# Designing a minibinder against a Streptomycetaceae tetratricopeptide repeat protein

The target is a tetratricopeptide repeat protein from Streptomycetaceae; the sequence may be one domain of it.

Target sequence: MLGPNHPATLNSRSGLARWRGEAGDAAGAATAFAELLPDMVRVLGPDHPRTLTTRHRLAVWQGEAGEAAGAAGALTGLLPDMVRVLGPGHPDTLTARRDLAYWRQRSDGDA

Starting binder sequence: SDEELEEAKRELREIVARAPNGRARKRIRRAIKRFFEDNDDDDDDEDDEVARLLAEILMRLIEEAEERERQ

The two are predicted to dock like this:
């Protein structure tokens, strides 16, 4: 790696974090995304689409690691930003809405 | 660069070792495909090339693991 803060490594770190989660290490993925997010904010800004995607990935993997309420809370805060930046019909925004509904249900046991 | 690449390769080997079955490896393949489709359009060449290299290595490691399981 060119260093954890180098722009060239942000995309690679995001990929590695996702692949770690898909391999079954949800907690490790969440940790990796949590470490990545401040660097995304510093390099790209808080409203950059890739920064928003990173917040989305972090929330999902937190939920997969057993923190359903935390995931739902994070997605609740994220969704207005995605609507504003990407638009309400953007595929990533629609996915975030589905994920919010999913994690809210797991959090509360609602139907 | 070389040291960072070797560390990333070590992480990729750990990812494959923790993927206990074909279902997990199939998810990883799908995630790699989506990674490039979702995050990579006309971006910085250096970022894309490193990520692409790591994805290719990961795919190769998965193929090798599946070959061993067939034997």
């Amino acid at each position: 790696m060119l260093g954890p803060n180098h722009p060239a490594t942000l995309n690679s770190r995001s990929g590695l974090a996702r692949w770690r989660g898909e391999a079954g290490d949800a907690a490790g993925a969440a940790t990796a995304f949590a470490e990545l997010l401040p660097d995304m904010v510093r390099v790209l800004g808080p409203d950059h689409p890739r920064t928003l995607t990173t917040r989305h990935r972090l929330a999902v993997w937190q939920g997969e690691a057993g923190e359903a309420a935390g995931a739902a809370g994070a997605l609740t805060g994220l969704l207005p930003d995605m609507v504003r930046v990407l638009g309400p019909g953007h595929p990533d925004t629609l996915t975030a809405r589905r994920d919010l509904a999913y994690w809210r249900q797991r959090s509360d046991g609602d139907a | 660069s070389d040291e960072e690449l070797e560390e990333a390769k070590r992480e990729l080997r750990e990812i494959v070792a923790r993927a206990p079955n074909g279902r997990a490896r199939k998810r990883i393949r799908r995630a790699i495909k989506r990674f490039f489709e979702d995050n990579d359009d006309d971006d910085d060449d250096e970022d894309d090339e490193v990520a692409r290299l790591l994805a290719e290595i990961l795919m190769r490691l998965i193929e090798e693991a599946e070959e061993r399981e067939r034997q």

The structures here are models, and every variant is ranked by predicted interface scores, not by measured affinity.

## I28→F

This variant swaps one hydrophobic side chain in the binder's second helix for a larger, aromatic one. It is predicted to bind more weakly than the starting design, which stays the current lead.

In the lead, the binder's I28 rests against the target's E22 and A23. With F28, the model no longer settles on a dependable placement at the interface, so there are no new contacts to read. Both side chains are hydrophobic, and the lost contacts alone don't say why the ring should fare worse.

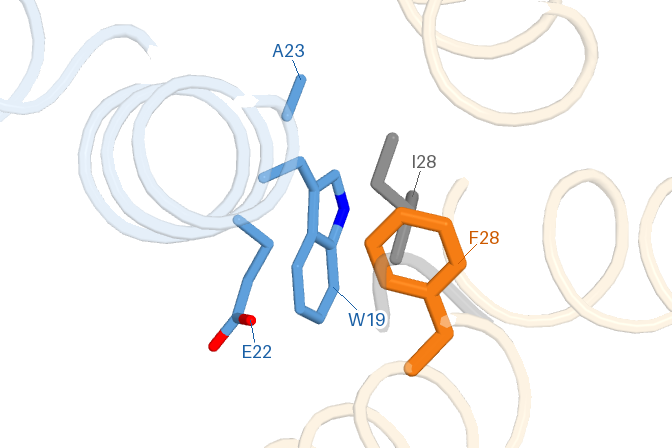
Close-up of I28→F near target residues W19, E22 and A23, with the old side chain in gray, the new one in orange and the target's residues in blue. These views use one predicted model apiece and draw its polar contacts as dashes; the text counts only contacts that most of the models share.

## A19→L

Here a small residue in the loop between the binder's first and second helices becomes a larger hydrophobic one. The replacement is predicted to leave binding about where it was, and the starting design remains the current lead.

A19 makes only marginal contact with the target's A23, while L19 packs against it properly. The binder's V50 also picks up the target's S12. Against that, the binder's L12 lets go of the target's W19, R27 loses its packing on E22, and D38 loses its salt bridge with R57. The likely reading is a trade: greasy contact gained at the loop, other contacts given up elsewhere.

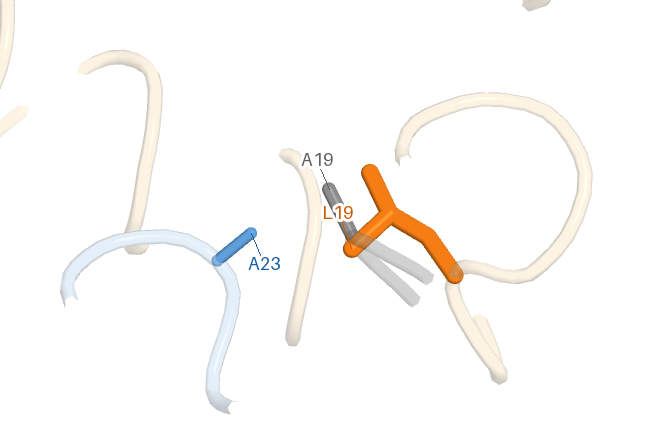
Close-up of A19→L near target residue A23.

## L54→Q

This replacement puts a polar amide in the third helix where a hydrophobic side chain had been. The variant is predicted to bind much more tightly, and it becomes the current lead.

In the starting design, the binder's L54 packs on the target's W19. Q54 instead hydrogen-bonds to the target's S12, both to its side chain and to its backbone, and packs on G15 and L16. The whole pose shifts as well. The binder's E4 now packs on and hydrogen-bonds to the target's T9, and the binder's A8 reaches L16. Some older contacts go: L12 with W19, I28 with E22, and the D38–R57 salt bridge. A plausible reason for the gain is that an amide can satisfy a polar serine in a way leucine cannot, though the shift in pose may matter too.

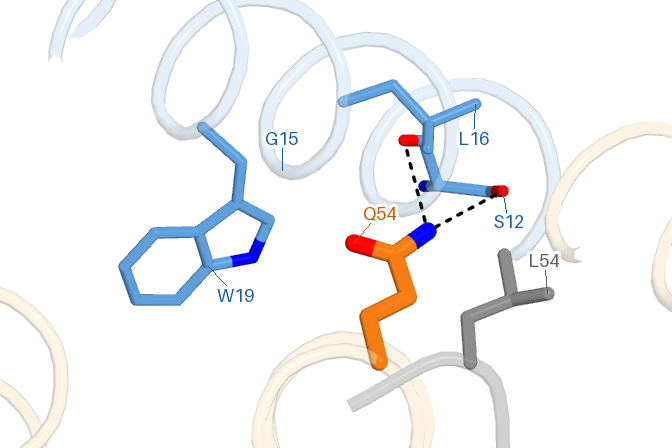
Close-up of L54→Q near target residues S12, G15, L16 and W19.

## D47→E

The next replacement, also in the third helix, keeps the negative charge and lengthens the side chain by one carbon. It is predicted to stabilize the complex, and the variant takes over as the current lead.

The binder's D47 has a hydrogen bond to the target's N11 and a salt bridge with R50. E47 packs on both residues, but neither polar interaction appears in the new model. Meanwhile the backbone of the binder's A51 gains a hydrogen bond to the target's W19. On contacts at position 47 alone, one might expect a loss, so they don't explain the improvement. The longer acid may simply let the helix sit better, but that is a tentative inference.

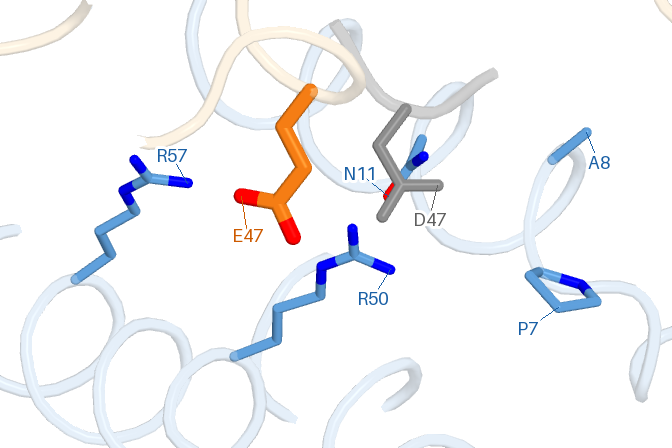
Close-up of D47→E near target residues P7, A8, N11, R50 and R57.

## V50→S

This variant exchanges a branched hydrophobic residue in the third helix for a small polar one. It is predicted to bind more tightly and is carried forward as the current lead.

The binder's V50 packs on the target's N11 and S12. S50 keeps N11 and loses S12, so the gain doesn't come from added contact. Both target neighbors are polar, and a likely reason is that a small hydroxyl-bearing side chain is more at home beside them than valine.

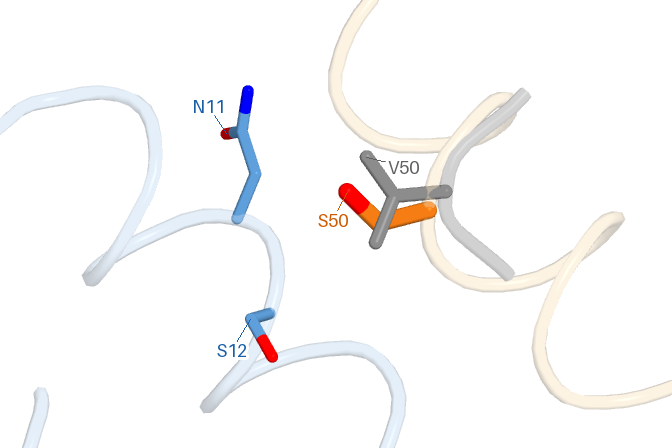
Close-up of V50→S near target residues N11 and S12.

## R27→M, F35→L and A55→M

Three replacements arrive together, two in the second helix and one in the third. The variant is predicted to destabilize the complex severely, so the current lead is unchanged.

In the lead, the binder's R27 only grazes the target's E22, A23 and G24. The binder's F35 packs on R18 and W19, and its A55 packs on W19. None of the three new side chains has a dependable placement in the variant's model. Losing the aromatic ring at 35, or forcing a bulkier side chain in at 55, could each contribute, but nothing here separates the three.

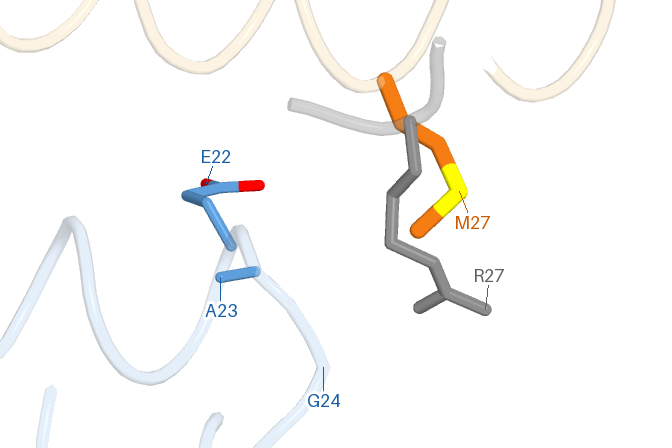
Close-up of R27→M near target residues E22, A23 and G24, with the variant laid onto the earlier design's pose.

## F35→Y

One hydroxyl is added to the aromatic ring at position 35 in the second helix. This replacement is predicted to weaken binding, and the current lead stays in place.

The binder's Y35 still packs on the target's R18 and W19, just as F35 does. The visible losses are in the third helix, where the binder's E47 no longer packs on N11 or S14. The contacts at position 35 therefore don't explain the result. The extra polarity may be unwelcome against the target's W19, but that is only a possibility.

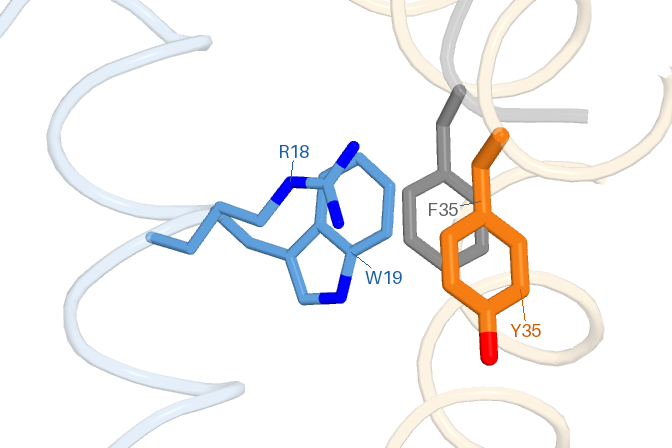
Close-up of F35→Y near target residues R18 and W19.

## E3→R, F35→A and E46→Q

This variant reverses a charge in the first helix, shrinks the aromatic residue in the second and neutralizes an acid in the third. It is predicted to bind more weakly, so it is not carried forward.

The binder's E3 makes only slight contact with the target's M1, and R3 holds no steady contact at all. A35 scarcely reaches R18 and W19, which F35 had packed against. Q46, by contrast, gains a hydrogen bond to N11. Elsewhere, the binder's R27 and A31 pick up packing on E22 and W19 respectively, while E4 loses its hydrogen bond to T9. The shrunken side chain at 35 is a reasonable suspect, since it gives up the most contact, but the three replacements are not tested apart.

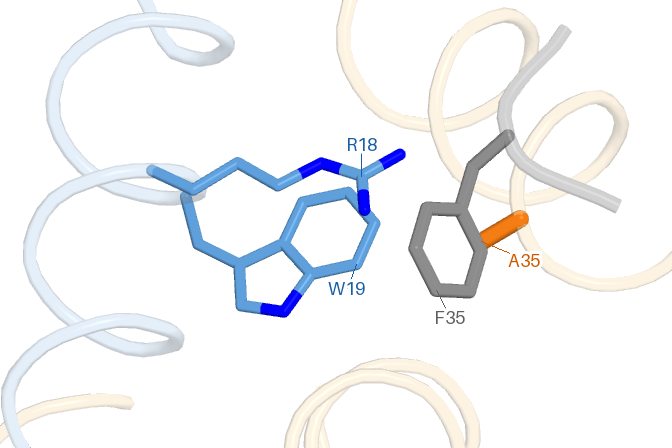
Close-up of F35→A near target residues R18 and W19.

## A8→L

A small residue on the first helix is enlarged to leucine. The variant is predicted to bind more weakly, and the current lead holds.

Both the binder's A8 and L8 pack on the target's L16, so the larger side chain brings no new partner. The binder's E4, on the same helix, loses its hydrogen bond to T9. Extra bulk may be crowding a spot where alanine already fits.

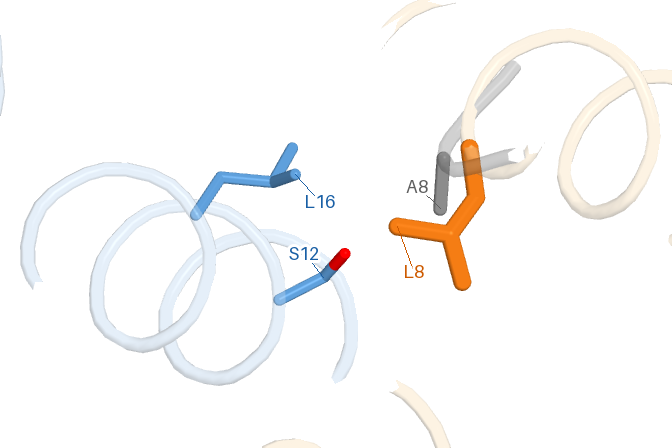
Close-up of A8→L near target residues S12 and L16.

## I28→F, now alongside Q54, E47 and S50

The first replacement returns on a changed background. This time the variant is predicted to bind about as well as the current lead, which is kept.

The binder's F28 has a clear placement here, packing on the target's E22 and A23, where I28 touches A23 alone. The binder's R18 also packs on D25. In exchange, the binder's A8 loses L16, and its R34 loses a salt bridge with E22. Gains and losses plausibly offset each other. Aromatic bulk at 28 is evidently not ruled out in itself, and its effect seems to depend on the surrounding design.

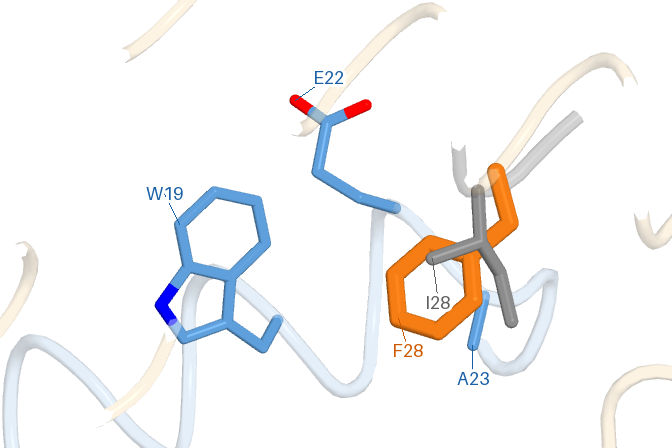
Close-up of I28→F near target residues W19, E22 and A23.

## F35→D

The aromatic residue at 35 is now replaced by a small acid. The variant is predicted to bind far more weakly, and the current lead carries on.

D35 forms a salt bridge with the target's R18, and the binder's E47 gains one with R50. Even so, the packing of F35 on R18 and W19 is gone, as are E47's contact with S14 and the backbone hydrogen bond from A51 to W19. The probable lesson is that one new charge pair does not repay the loss of a large hydrophobic surface beside a tryptophan.

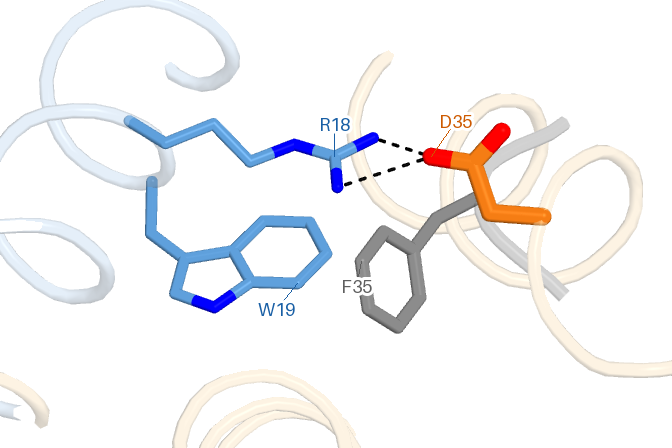
Close-up of F35→D near target residues R18 and W19.

## E4→L, A19→L and A65→Q

This variant combines a hydrophobic residue for an acid in the first helix, a larger hydrophobic residue in the first loop and a polar residue late in the third helix. It is predicted to bind more tightly and becomes the current lead.

The binder's E4 had a hydrogen bond to the target's T9. L4 gives that up and packs on the target's A8, T9 and S12. L19 packs on A23, which A19 did not steadily touch. Position 65 has no steady target contact before or after. The binder's I28 also regains E22, while I15 loses W19. Added hydrophobic contact at 4 and 19 is the likely source of the gain, but the shares can't be divided. A19→L alone made no real difference on the starting design.

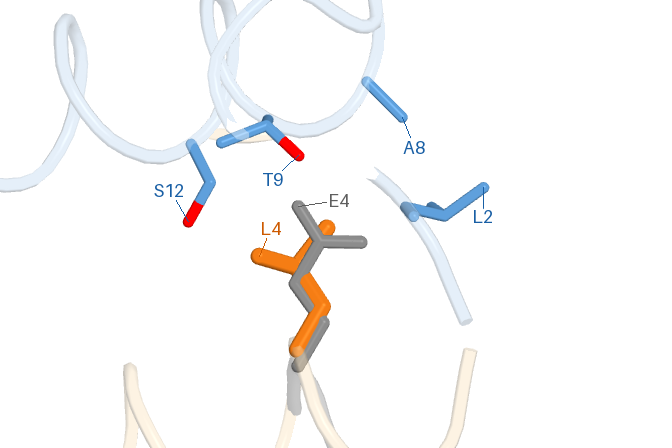
Close-up of E4→L near target residues L2, A8, T9 and S12.

## A31→K

A small residue in the second helix becomes a long, positively charged one. The replacement is predicted to leave binding essentially unchanged, and the current lead is retained.

The binder's A31 packs on the target's E22. K31 does too, and adds a salt bridge with it. The charges match well, yet the pairing earns nothing overall. One possible reason is that a surface salt bridge must pay to strip water from both partners.

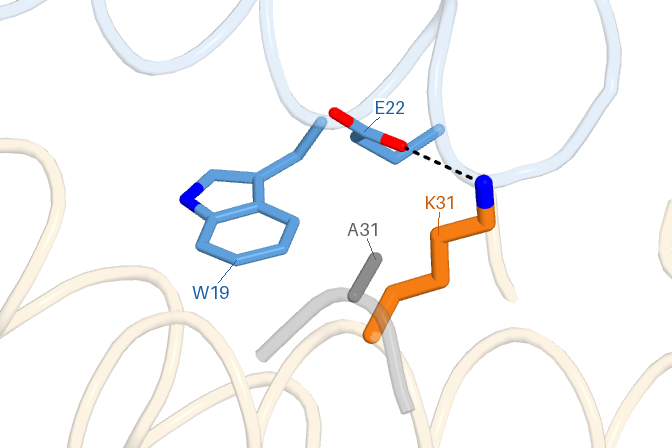
Close-up of A31→K near target residues W19 and E22.

## I28→M

A flexible hydrophobic side chain takes the place of isoleucine. The variant is predicted to bind about equally well, so the current lead is not displaced.

Both the binder's I28 and M28 pack on the target's W19, E22 and A23, and the binder's I15 recovers its packing on W19. With the same neighbors and a similar hydrophobic character, near-equivalence is unsurprising.

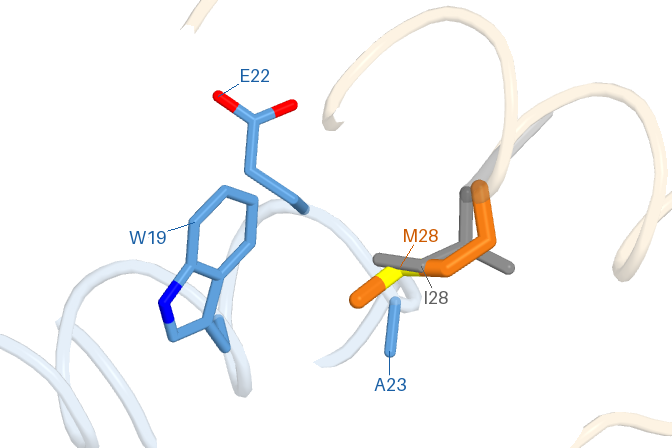
Close-up of I28→M near target residues W19, E22 and A23.

## I28→F, A31→K and F35→Y

Three replacements, each already seen alone, are now combined in the second helix. Together they are predicted to neither stabilize nor destabilize the complex noticeably, and the current lead remains.

F28 keeps I28's contacts with the target's W19, E22 and A23. K31 packs on E22, forms a salt bridge with it and hydrogen-bonds to its backbone. Y35 keeps W19 but loses R18, while the binder's D48 gains a salt bridge with R18. The new polar contacts may compensate for a cost at 35, though the combination can't show which replacement does what.

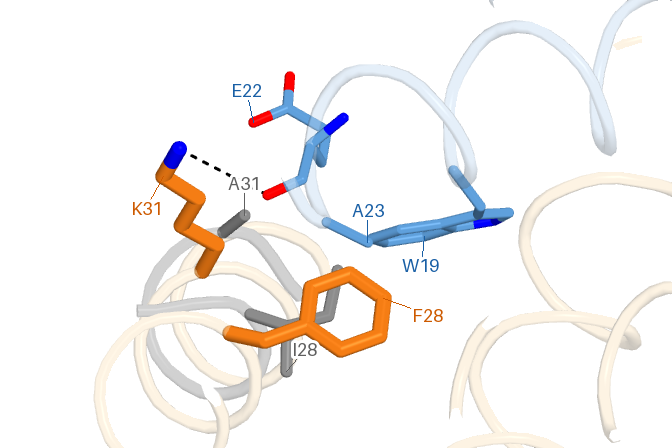
Close-up of I28→F and A31→K near target residues W19, E22 and A23.

## S1→W

The binder's first residue, small and polar, becomes the largest aromatic one. This variant is predicted to bind much more weakly, and the current lead is kept.

S1 only brushes the target's L2, whereas W1 packs on H6. A gained contact alongside a large predicted loss means the contacts don't explain the result. The sheer size of the new side chain may disturb the neighboring fit.

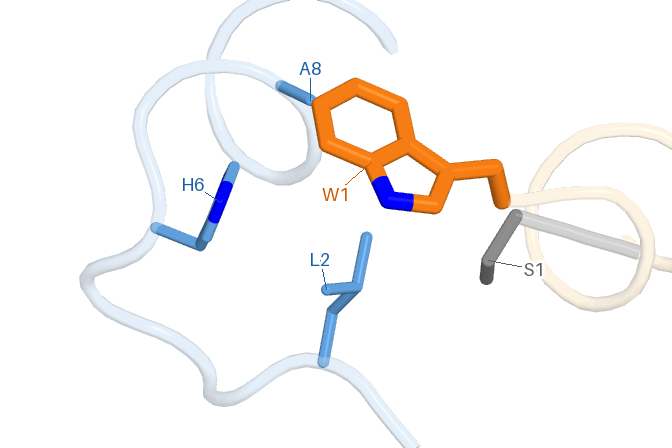
Close-up of S1→W near target residues L2, H6 and A8.

## I28→S, R34→Y and E47→D

The last variant changes two positions in the second helix and one in the third. It is predicted to destabilize the complex badly, so it is set aside.

In the lead, the binder's I28 packs on the target's W19, E22 and A23, and R34 forms a salt bridge with E22. E47 forms salt bridges with R50 and R57, hydrogen-bonds to S14, and packs on S14 and N11. None of the replacements has a dependable placement. Together they remove a hydrophobic side chain, a positive charge and some acid length, any of which could hurt, but the blame can't be assigned.

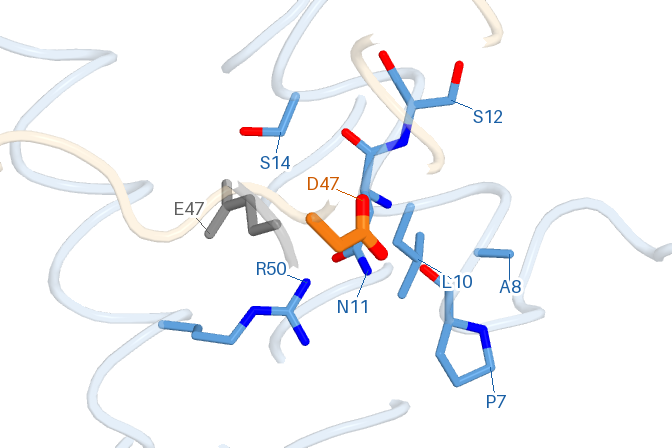
Close-up of E47→D near target residues P7, A8, L10, N11, S12, S14 and R50, with the variant laid onto the earlier design's pose.

## The overall best design

The best design is the variant that brought in L4, L19 and Q65 on top of Q54, E47 and S50. It is predicted to bind far more tightly than the starting design.

Final binder sequence: SDELLEEAKRELREIVARLPNGRARKRIRRAIKRFFEDNDDDDDDEEDESARLQAEILMRLIEEQEERERQ

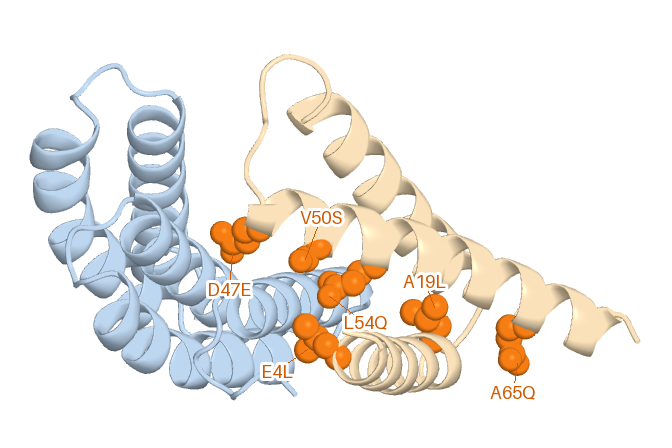
The whole final complex, with the target in pale blue, the binder in pale orange and the side chains that differ from the start as orange spheres.

## What this target wants from a binder

The predictions favor a binder that treats the target's surface as two neighborhoods. Around the target's W19, they favor hydrophobic contact, supplied by the binder's I28, I32, F35, A55 and L58. Position 35 is the most sensitive of those tested: an aromatic ring is favored, with phenylalanine ahead of tyrosine when tested alone, and an acid is strongly disfavored. Alanine and leucine at 35 also appear in weaker variants, but only in company. Position 28 accepts isoleucine, methionine or, on the improved background, phenylalanine.

Near the target's N11, S12 and S14, polar side chains do better. Q54 is the clearest case, with S50 a smaller gain of the same kind. At 47, glutamate is favored over aspartate, and in the final model it also pairs with the target's R50 and R57.

On the first helix, leucine at 4 looks useful against the target's A8, T9 and S12, and leucine at 19 may help by covering A23, though their joint gain was never separated. Position 8 is best left small. At 31, lysine can pair with the target's E22 but brings no predicted advantage over alanine.

The things to avoid are a charge in place of the aromatic residue facing W19, extra bulk at position 8 and a tryptophan at the binder's first residue. A new contact is not an improvement by itself: several variants gain one and are still predicted to bind more weakly.